Biochemist: The target is a 2,4'-dihydroxyacetophenone dioxygenase family protein from Niveispirillum: MSTDESLIPAEEKPWVPLADGIDFRLLFTSLETGRWTVLLRCQPGSSFGRHKHYGAGEYFVVKGRMEYRMGVALAGTWGYEPLGTIHECTSFPEYTELLFTNHGPVMFIEEDGTIQSTLDGELLRGLIADNAVTGPAG

The starting nanobody, numbered sequentially, is: EVQLVESGGGLVQAGGSLRLSCAASGSIISVRLMRWYRQAPGKQRELVASIDIGGSTNYVDSVKGRFTISRDNAENTLYLQMNSLKPEDTAVYYCWDRPYFSSGKDYWGQGTQVTVSS

Structural biologist: All structures and binding effects here are computed, and none has been tested experimentally.

Biochemist: The binder's CDR1 residue Arg32 forms a salt bridge with target Asp20. Does the Arg32Asp variant hold on as well?

Structural biologist: No, it is predicted to hold on far less well, and it finds no reliable pose. Facing Asp20 with another carboxylate probably turns attraction into repulsion.

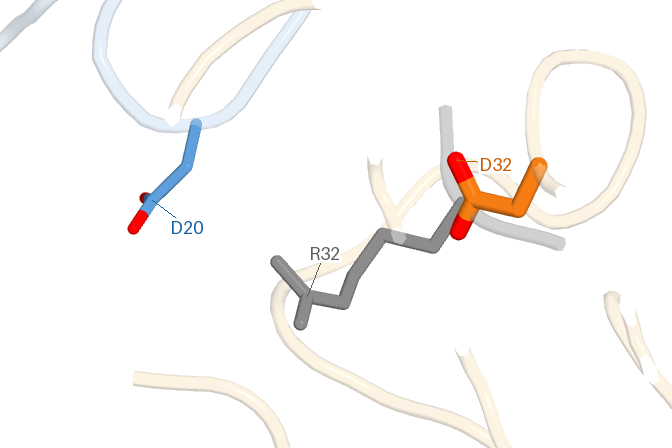
Arg32Asp beside target Asp20, with the old side chain gray, the new one orange and the target blue. Each close-up shows one of several predicted models, with close polar atoms joined by dashes; the discussion ignores those that don't recur across predictions.

Biochemist: Neighboring Val31 rests on target Pro17, Leu18 and Ala19. Would Val31Tyr/Arg32His tighten or loosen the grip?

Structural biologist: Loosen it greatly, by prediction, with no dependable placement. Mostly neutral histidine may fail to replace the salt bridge, though tyrosine's bulk could also matter.

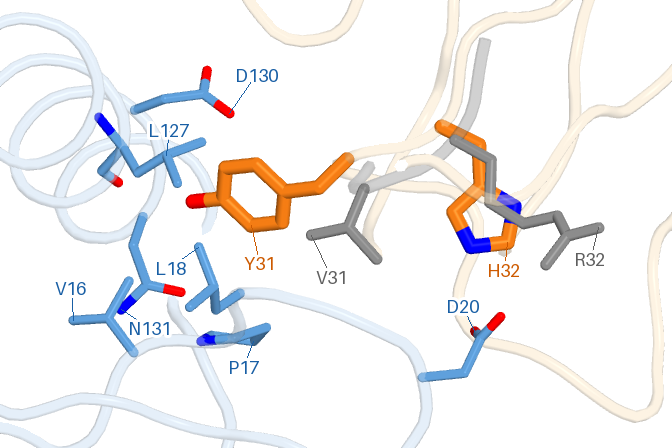
Val31Tyr/Arg32His laid onto the earlier pose, near target Pro17, Leu18 and Asp20.

Biochemist: Ser30 in CDR1 has no steady contact, while Tyr100 in CDR3 meets target Ser117 through packing and a backbone hydrogen bond. With Ser30Arg/Tyr100Gln, which way would binding move?

Structural biologist: Upward, the predictions say, making this the incumbent, our best so far. Arg30 touches target Pro17 and forms a salt bridge with Asp130, which loses its hydrogen bond to binder Asn73. Gln100 still lies against Ser117. The new charge pair plausibly helps, but both substitutions arrive together.

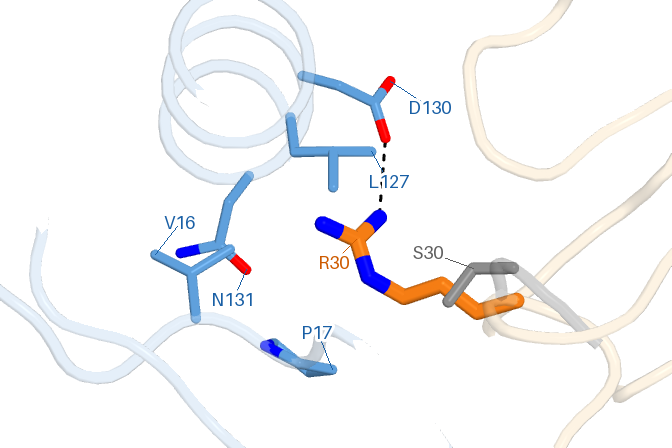
Ser30Arg near target Pro17, Leu127 and Asp130.

Biochemist: Ile53 in CDR2 contacts target Leu127, and Arg98 in CDR3 pairs with target Glu110. Is binding impaired by Ile53Leu/Arg98Ser?

Structural biologist: Yes, predicted binding is severely impaired. Leu53 retains the Leu127 contact, but Ser98 only grazes target Gln116, so the lost salt bridge is the likelier cause.

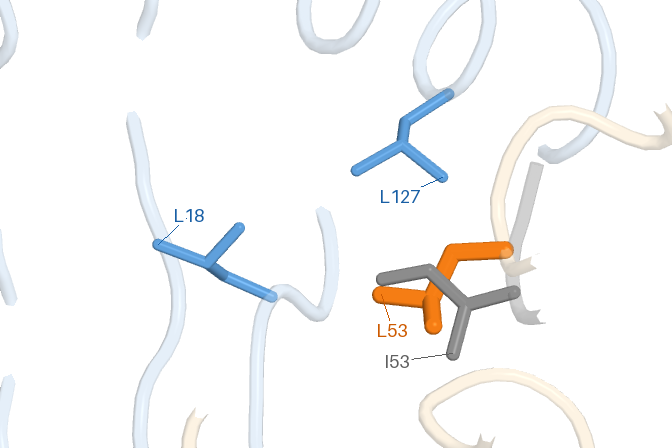
Ile53Leu beside target Leu18 and Leu127.

Biochemist: Arg30 engages target Pro17 and Asp130, while CDR2's Gly54 skims Leu123 and Leu127. Does Arg30Ser/Gly54Tyr hold on as well as the incumbent?

Structural biologist: No, its modeled hold is much weaker. Tyr54 reaches target Leu123 and hydrogen-bonds to the Thr118 backbone, but the salt bridges from binder positions 30 and 32 both disappear, probably outweighing those gains.

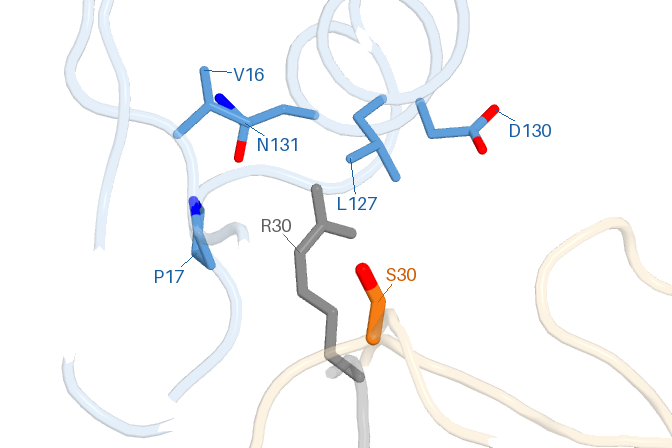
Arg30Ser near target Pro17, Leu127 and Asp130.

Biochemist: Gln100 lies against target Ser117. Would the reversal Gln100Tyr tighten or loosen the grip?

Structural biologist: Loosen it, in the model, so glutamine contributes in its own right. Tyrosine regains the backbone hydrogen bond to Ser117, while binder Arg30 and Val31 lose target Pro17. Accommodating the ring may unsettle CDR1.

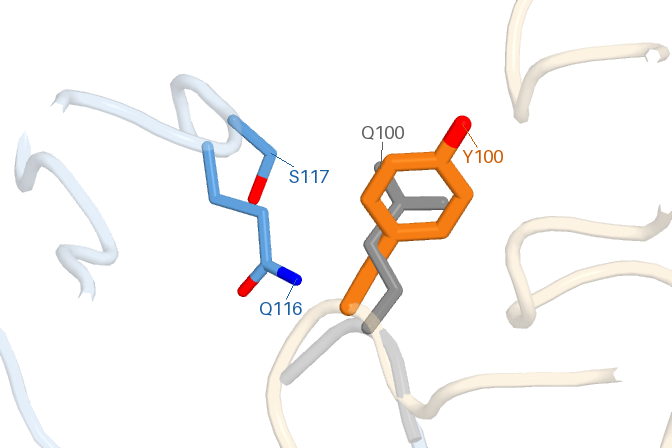
Gln100Tyr beside target Gln116 and Ser117.

Biochemist: Suppose the incumbent acquires Arg30Met, replacing the partner of target Asp130. Where would binding go?

Structural biologist: Sharply downward is the prediction, with no trustworthy pose. Methionine is long but uncharged, which suggests that packing alone is insufficient here.

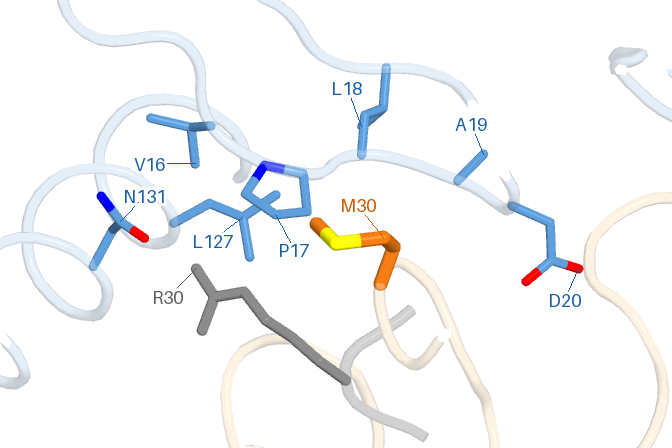
Arg30Met laid onto the earlier pose, near target Pro17, Leu127 and Asn131.

Biochemist: Val31 covers target Pro17 through Asp20, and CDR3's Ser102 touches Asp20 and hydrogen-bonds to its backbone. Is binding impaired by Val31Ala/Ser102Leu?

Structural biologist: Yes, heavily, according to the model, which cannot place the binder confidently. Alanine offers less packing surface and leucine has no hydroxyl, so either could be responsible.

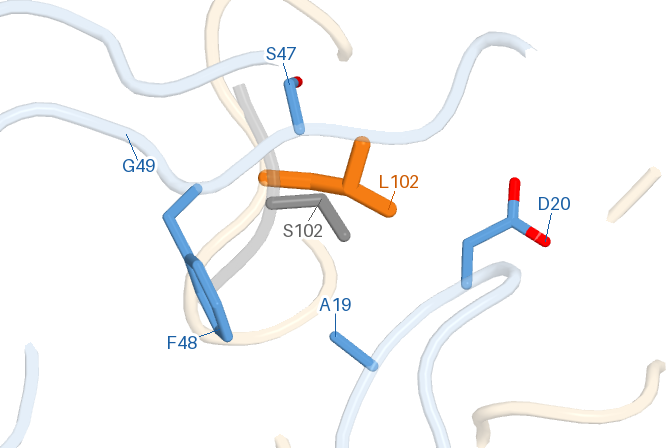
Ser102Leu near target Ala19, Asp20 and Ser47.

Biochemist: At those same positions beside target Asp20, does Val31Trp/Ser102Met preserve the hold?

Structural biologist: No, the expected hold is far poorer. Trp31 keeps valine's partners, and Met102 meets target Ala19, Asp20 and Ser46. Binder Arg35 even gains a salt bridge to Glu110. However, serine's hydrogen bond and the Arg32 salt bridge vanish, suggesting that packing cannot replace polar recognition of Asp20.

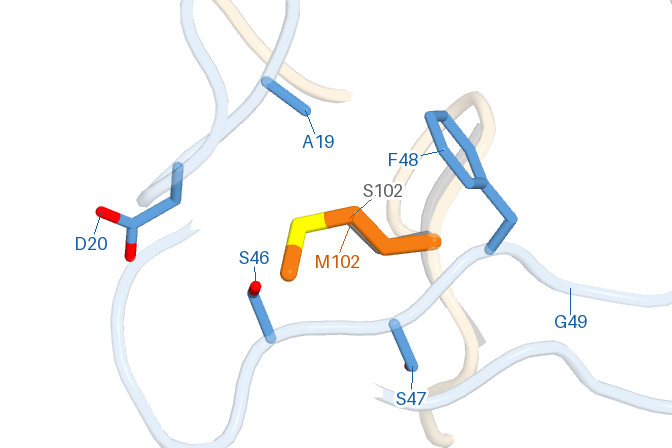
Ser102Met near target Ala19, Asp20 and Ser46.

Biochemist: Arg32 pairs with target Asp20. CDR3's Phe101 sits among target Leu18, Phe108, Thr118, Leu119 and Leu123, bonding backbone to backbone with Gly49. Would Arg32Lys/Phe101Met tighten or loosen the grip?

Structural biologist: Loosen it considerably, by prediction, leaving no convincing pose. Lysine keeps the charge without arginine's hydrogen-bonding geometry, and flexible methionine may fit the hydrophobic patch poorly. Their effects cannot be separated here.

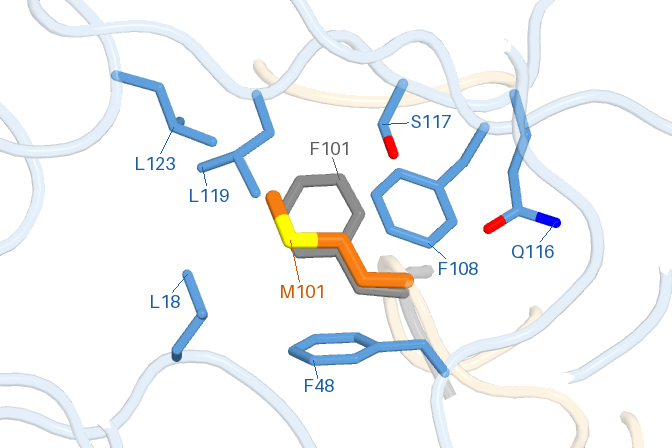
Phe101Met among target Leu18, Phe108 and Leu123.

Biochemist: Ser102 hydrogen-bonds to the target's Asp20 backbone. If the incumbent acquires Ser102Asn, which way does binding move?

Structural biologist: Downward, the model suggests. Asn102 keeps that bond, adds another to the target's Ser47 backbone and touches Ala19, so the contacts do not explain the decline.

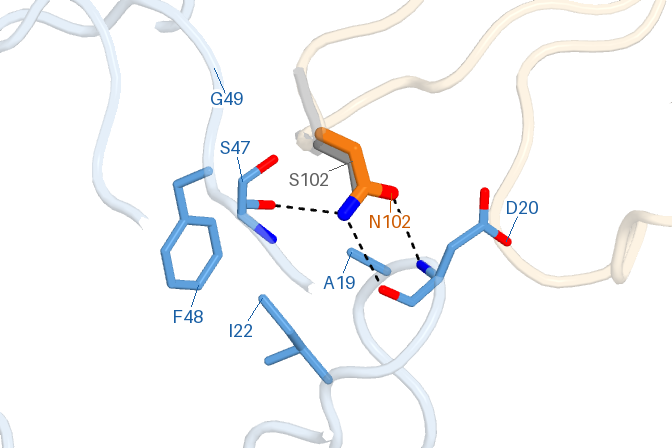
Ser102Asn near target Ala19, Asp20 and Ser47.

Biochemist: Ser102 bonds with target Asp20, and Ser103 with target Ser47. Is binding impaired by Ser102Asp/Ser103Leu?

Structural biologist: Yes, computed binding suffers badly, and no clear pose emerges. Aspartate may repel Asp20, while leucine removes a hydroxyl beside Ser47.

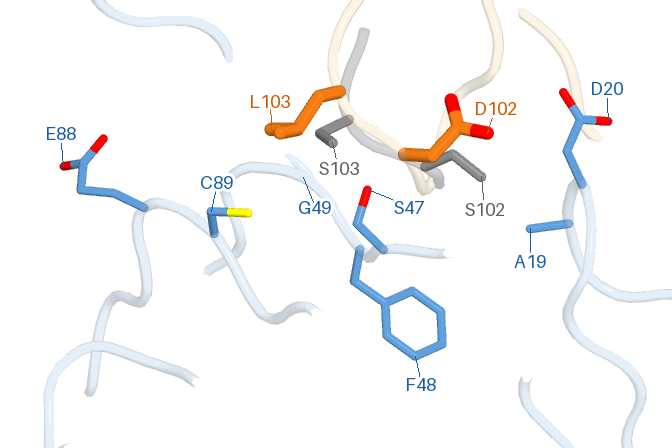
Ser102Asp/Ser103Leu near target Asp20, Ser47 and Cys89.

Biochemist: Phe101 occupies the hydrophobic patch around target Leu18 and Phe108. Does the Phe101Leu variant hold on as well?

Structural biologist: Yes, and it is predicted to hold even better, becoming the incumbent. Leu101 keeps target Leu18, Phe108 and the Gly49 backbone bond, while giving up Thr118, Leu119 and Leu123. Binder Ile28 now meets Pro17, and Ser102 bonds to Asp20's side chain instead of its backbone. A smaller hydrophobe may let the loops settle more comfortably.

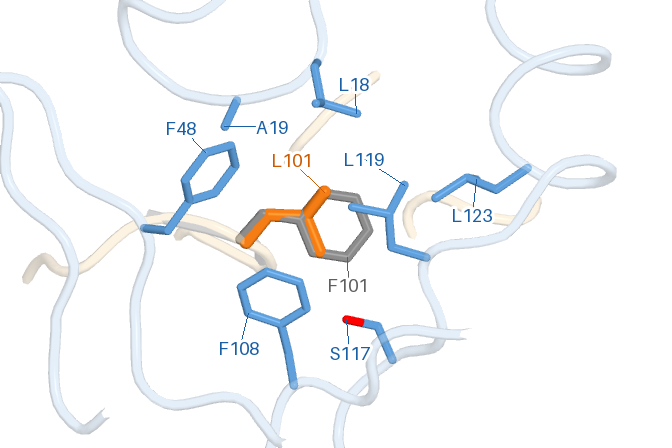
Phe101Leu among target Leu18, Phe48 and Phe108.

Biochemist: Gly54 now just brushes target Leu123, and Ser103 only skims target Ser47, Phe48, Gly49 and Cys89. Would Gly54Asn/Ser103Thr tighten or loosen the grip?

Structural biologist: Tighten it, in the model, and both substitutions carry forward. Asn54 rests against target Thr118 and hydrogen-bonds to its backbone, while Thr103 hydrogen-bonds with Ser47. Each seems to secure a loose contact, though neither can take sole credit.

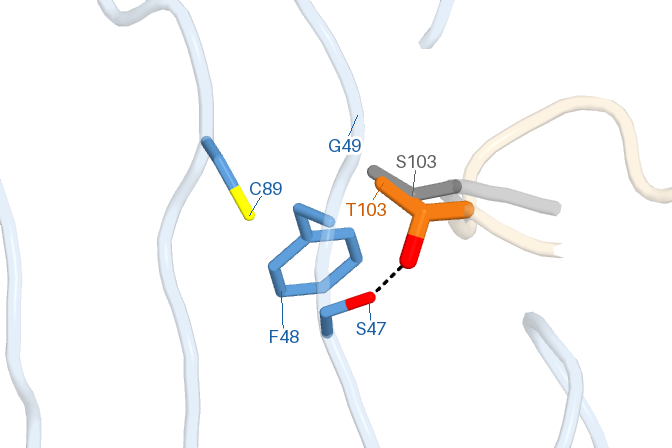
Ser103Thr near target Ser47, Phe48, Gly49 and Cys89.

Biochemist: Arg30 lies along target Leu127 and pairs with Asp130, while Ile53 contacts target Leu123. Where would Arg30Ala/Ile53Thr send binding?

Structural biologist: Steeply downward, by prediction, without a reliable pose. Removing a salt bridge while making a hydrophobic contact more polar probably weakens the hold on this target helix.

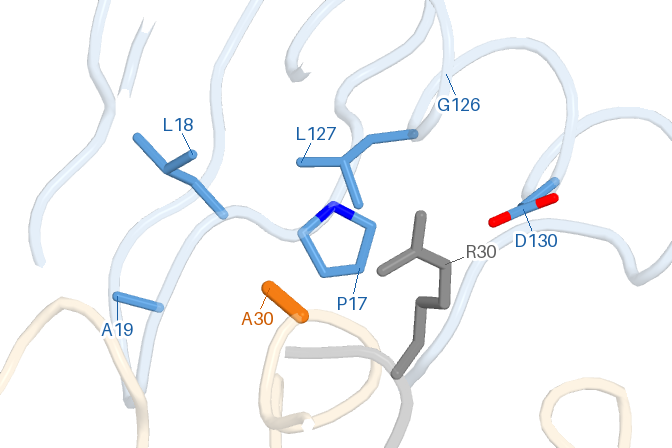
Arg30Ala near target Gly126, Leu127 and Asp130.

Biochemist: Ser102 hydrogen-bonds to target Asp20. Is binding impaired by Ser102Asp alone?

Structural biologist: Yes, the predicted loss is large, and the placement is uncertain. Aspartate is enough to do the damage, probably by putting a negative charge where Asp20 favors a hydrogen-bond donor.

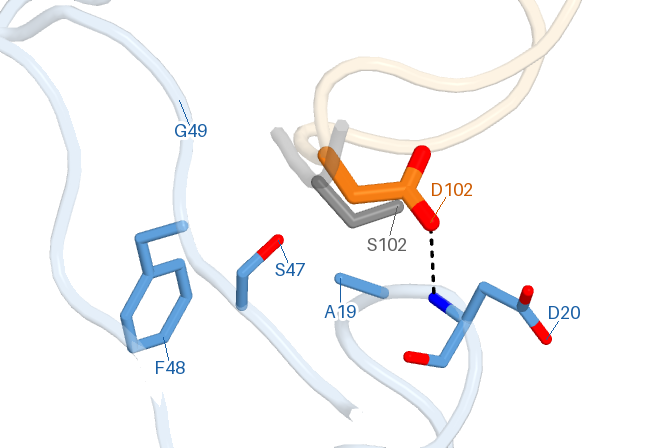
Ser102Asp near target Ala19, Asp20 and Ser47.

Biochemist: Arg30 engages target Leu127 and Asp130. Does a variant with only Arg30Ser keep the incumbent's hold?

Structural biologist: No, it is expected to hold far less well. Ser30 hardly reaches Leu127, the salt bridge is gone, and binder Asn54 and Gln100 lose Thr118 and Ser117. Arginine may therefore help position the other loops too.

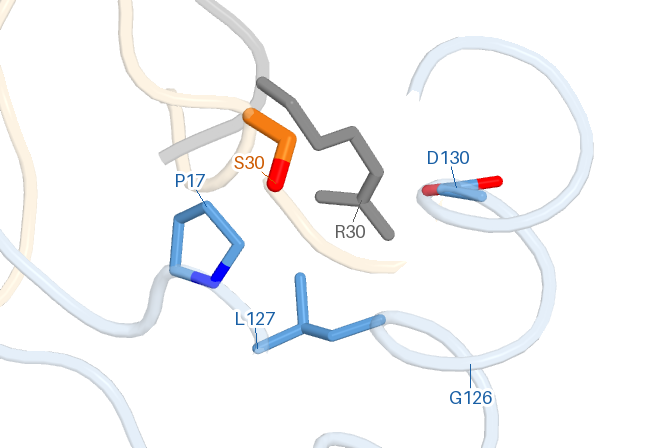
Arg30Ser near target Pro17, Leu127 and Asp130.

Biochemist: Arg32 pairs with target Asp20, and Thr103 bonds with target Ser47. Would Arg32Ser/Thr103Ser tighten or loosen the grip?

Structural biologist: Loosen it greatly, in the prediction. Ser103 keeps a hydrogen bond to Ser47, but Ser32 has no stable partner, and Val31 slips off target Pro17 and Leu18. The missing salt bridge is the likelier cause, consistent with the other replacements of Arg32.

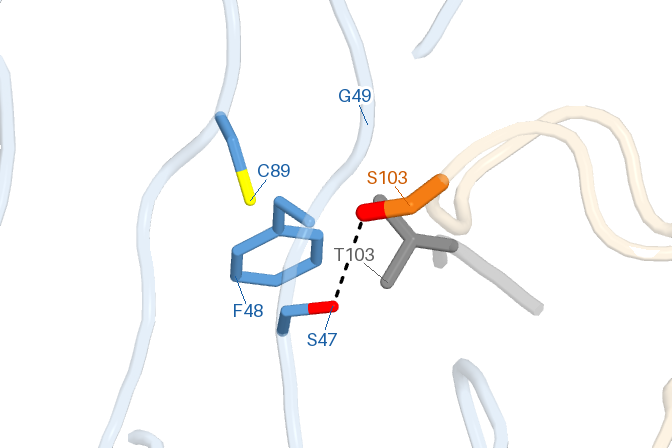
Thr103Ser near target Ser47, Phe48 and Gly49.

Biochemist: Which design comes out best overall?

Structural biologist: The one carrying Ser30Arg/Gly54Asn/Tyr100Gln/Phe101Leu/Ser103Thr, which has a confidently modeled interface and is predicted to bind far better than the start: EVQLVESGGGLVQAGGSLRLSCAASGSIIRVRLMRWYRQAPGKQRELVASIDINGSTNYVDSVKGRFTISRDNAENTLYLQMNSLKPEDTAVYYCWDRPQLSTGKDYWGQGTQVTVSS

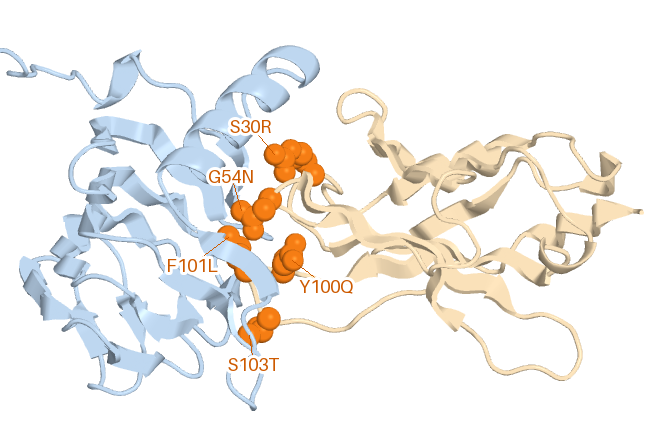
The whole final complex, with the target pale blue, the binder pale orange and the substituted side chains as orange spheres.

Biochemist: What does this target want from a binder?

Structural biologist: The predictions favor arginines at binder positions 30, 32 and 98, facing target Asp130, Asp20 and Glu110. Single substitutions support the first two, while Arg98's case rests on a paired change. They also favor moderately sized hydrophobes: Val31 against target Pro17 through Ala19, Ile53 against Leu123, and leucine over phenylalanine at 101, against Leu18 and Phe108.

Neutral polar residues complete the preferred interface, with Gln100 on target Ser117, a small serine at 102 bonding to Asp20, and the jointly introduced Asn54 and Thr103 bonding to Thr118 and Ser47. The predictions disfavor removing those arginines, placing acids near Asp20, enlarging residue 102, or gaining bulky contacts at the expense of the existing salt bridges.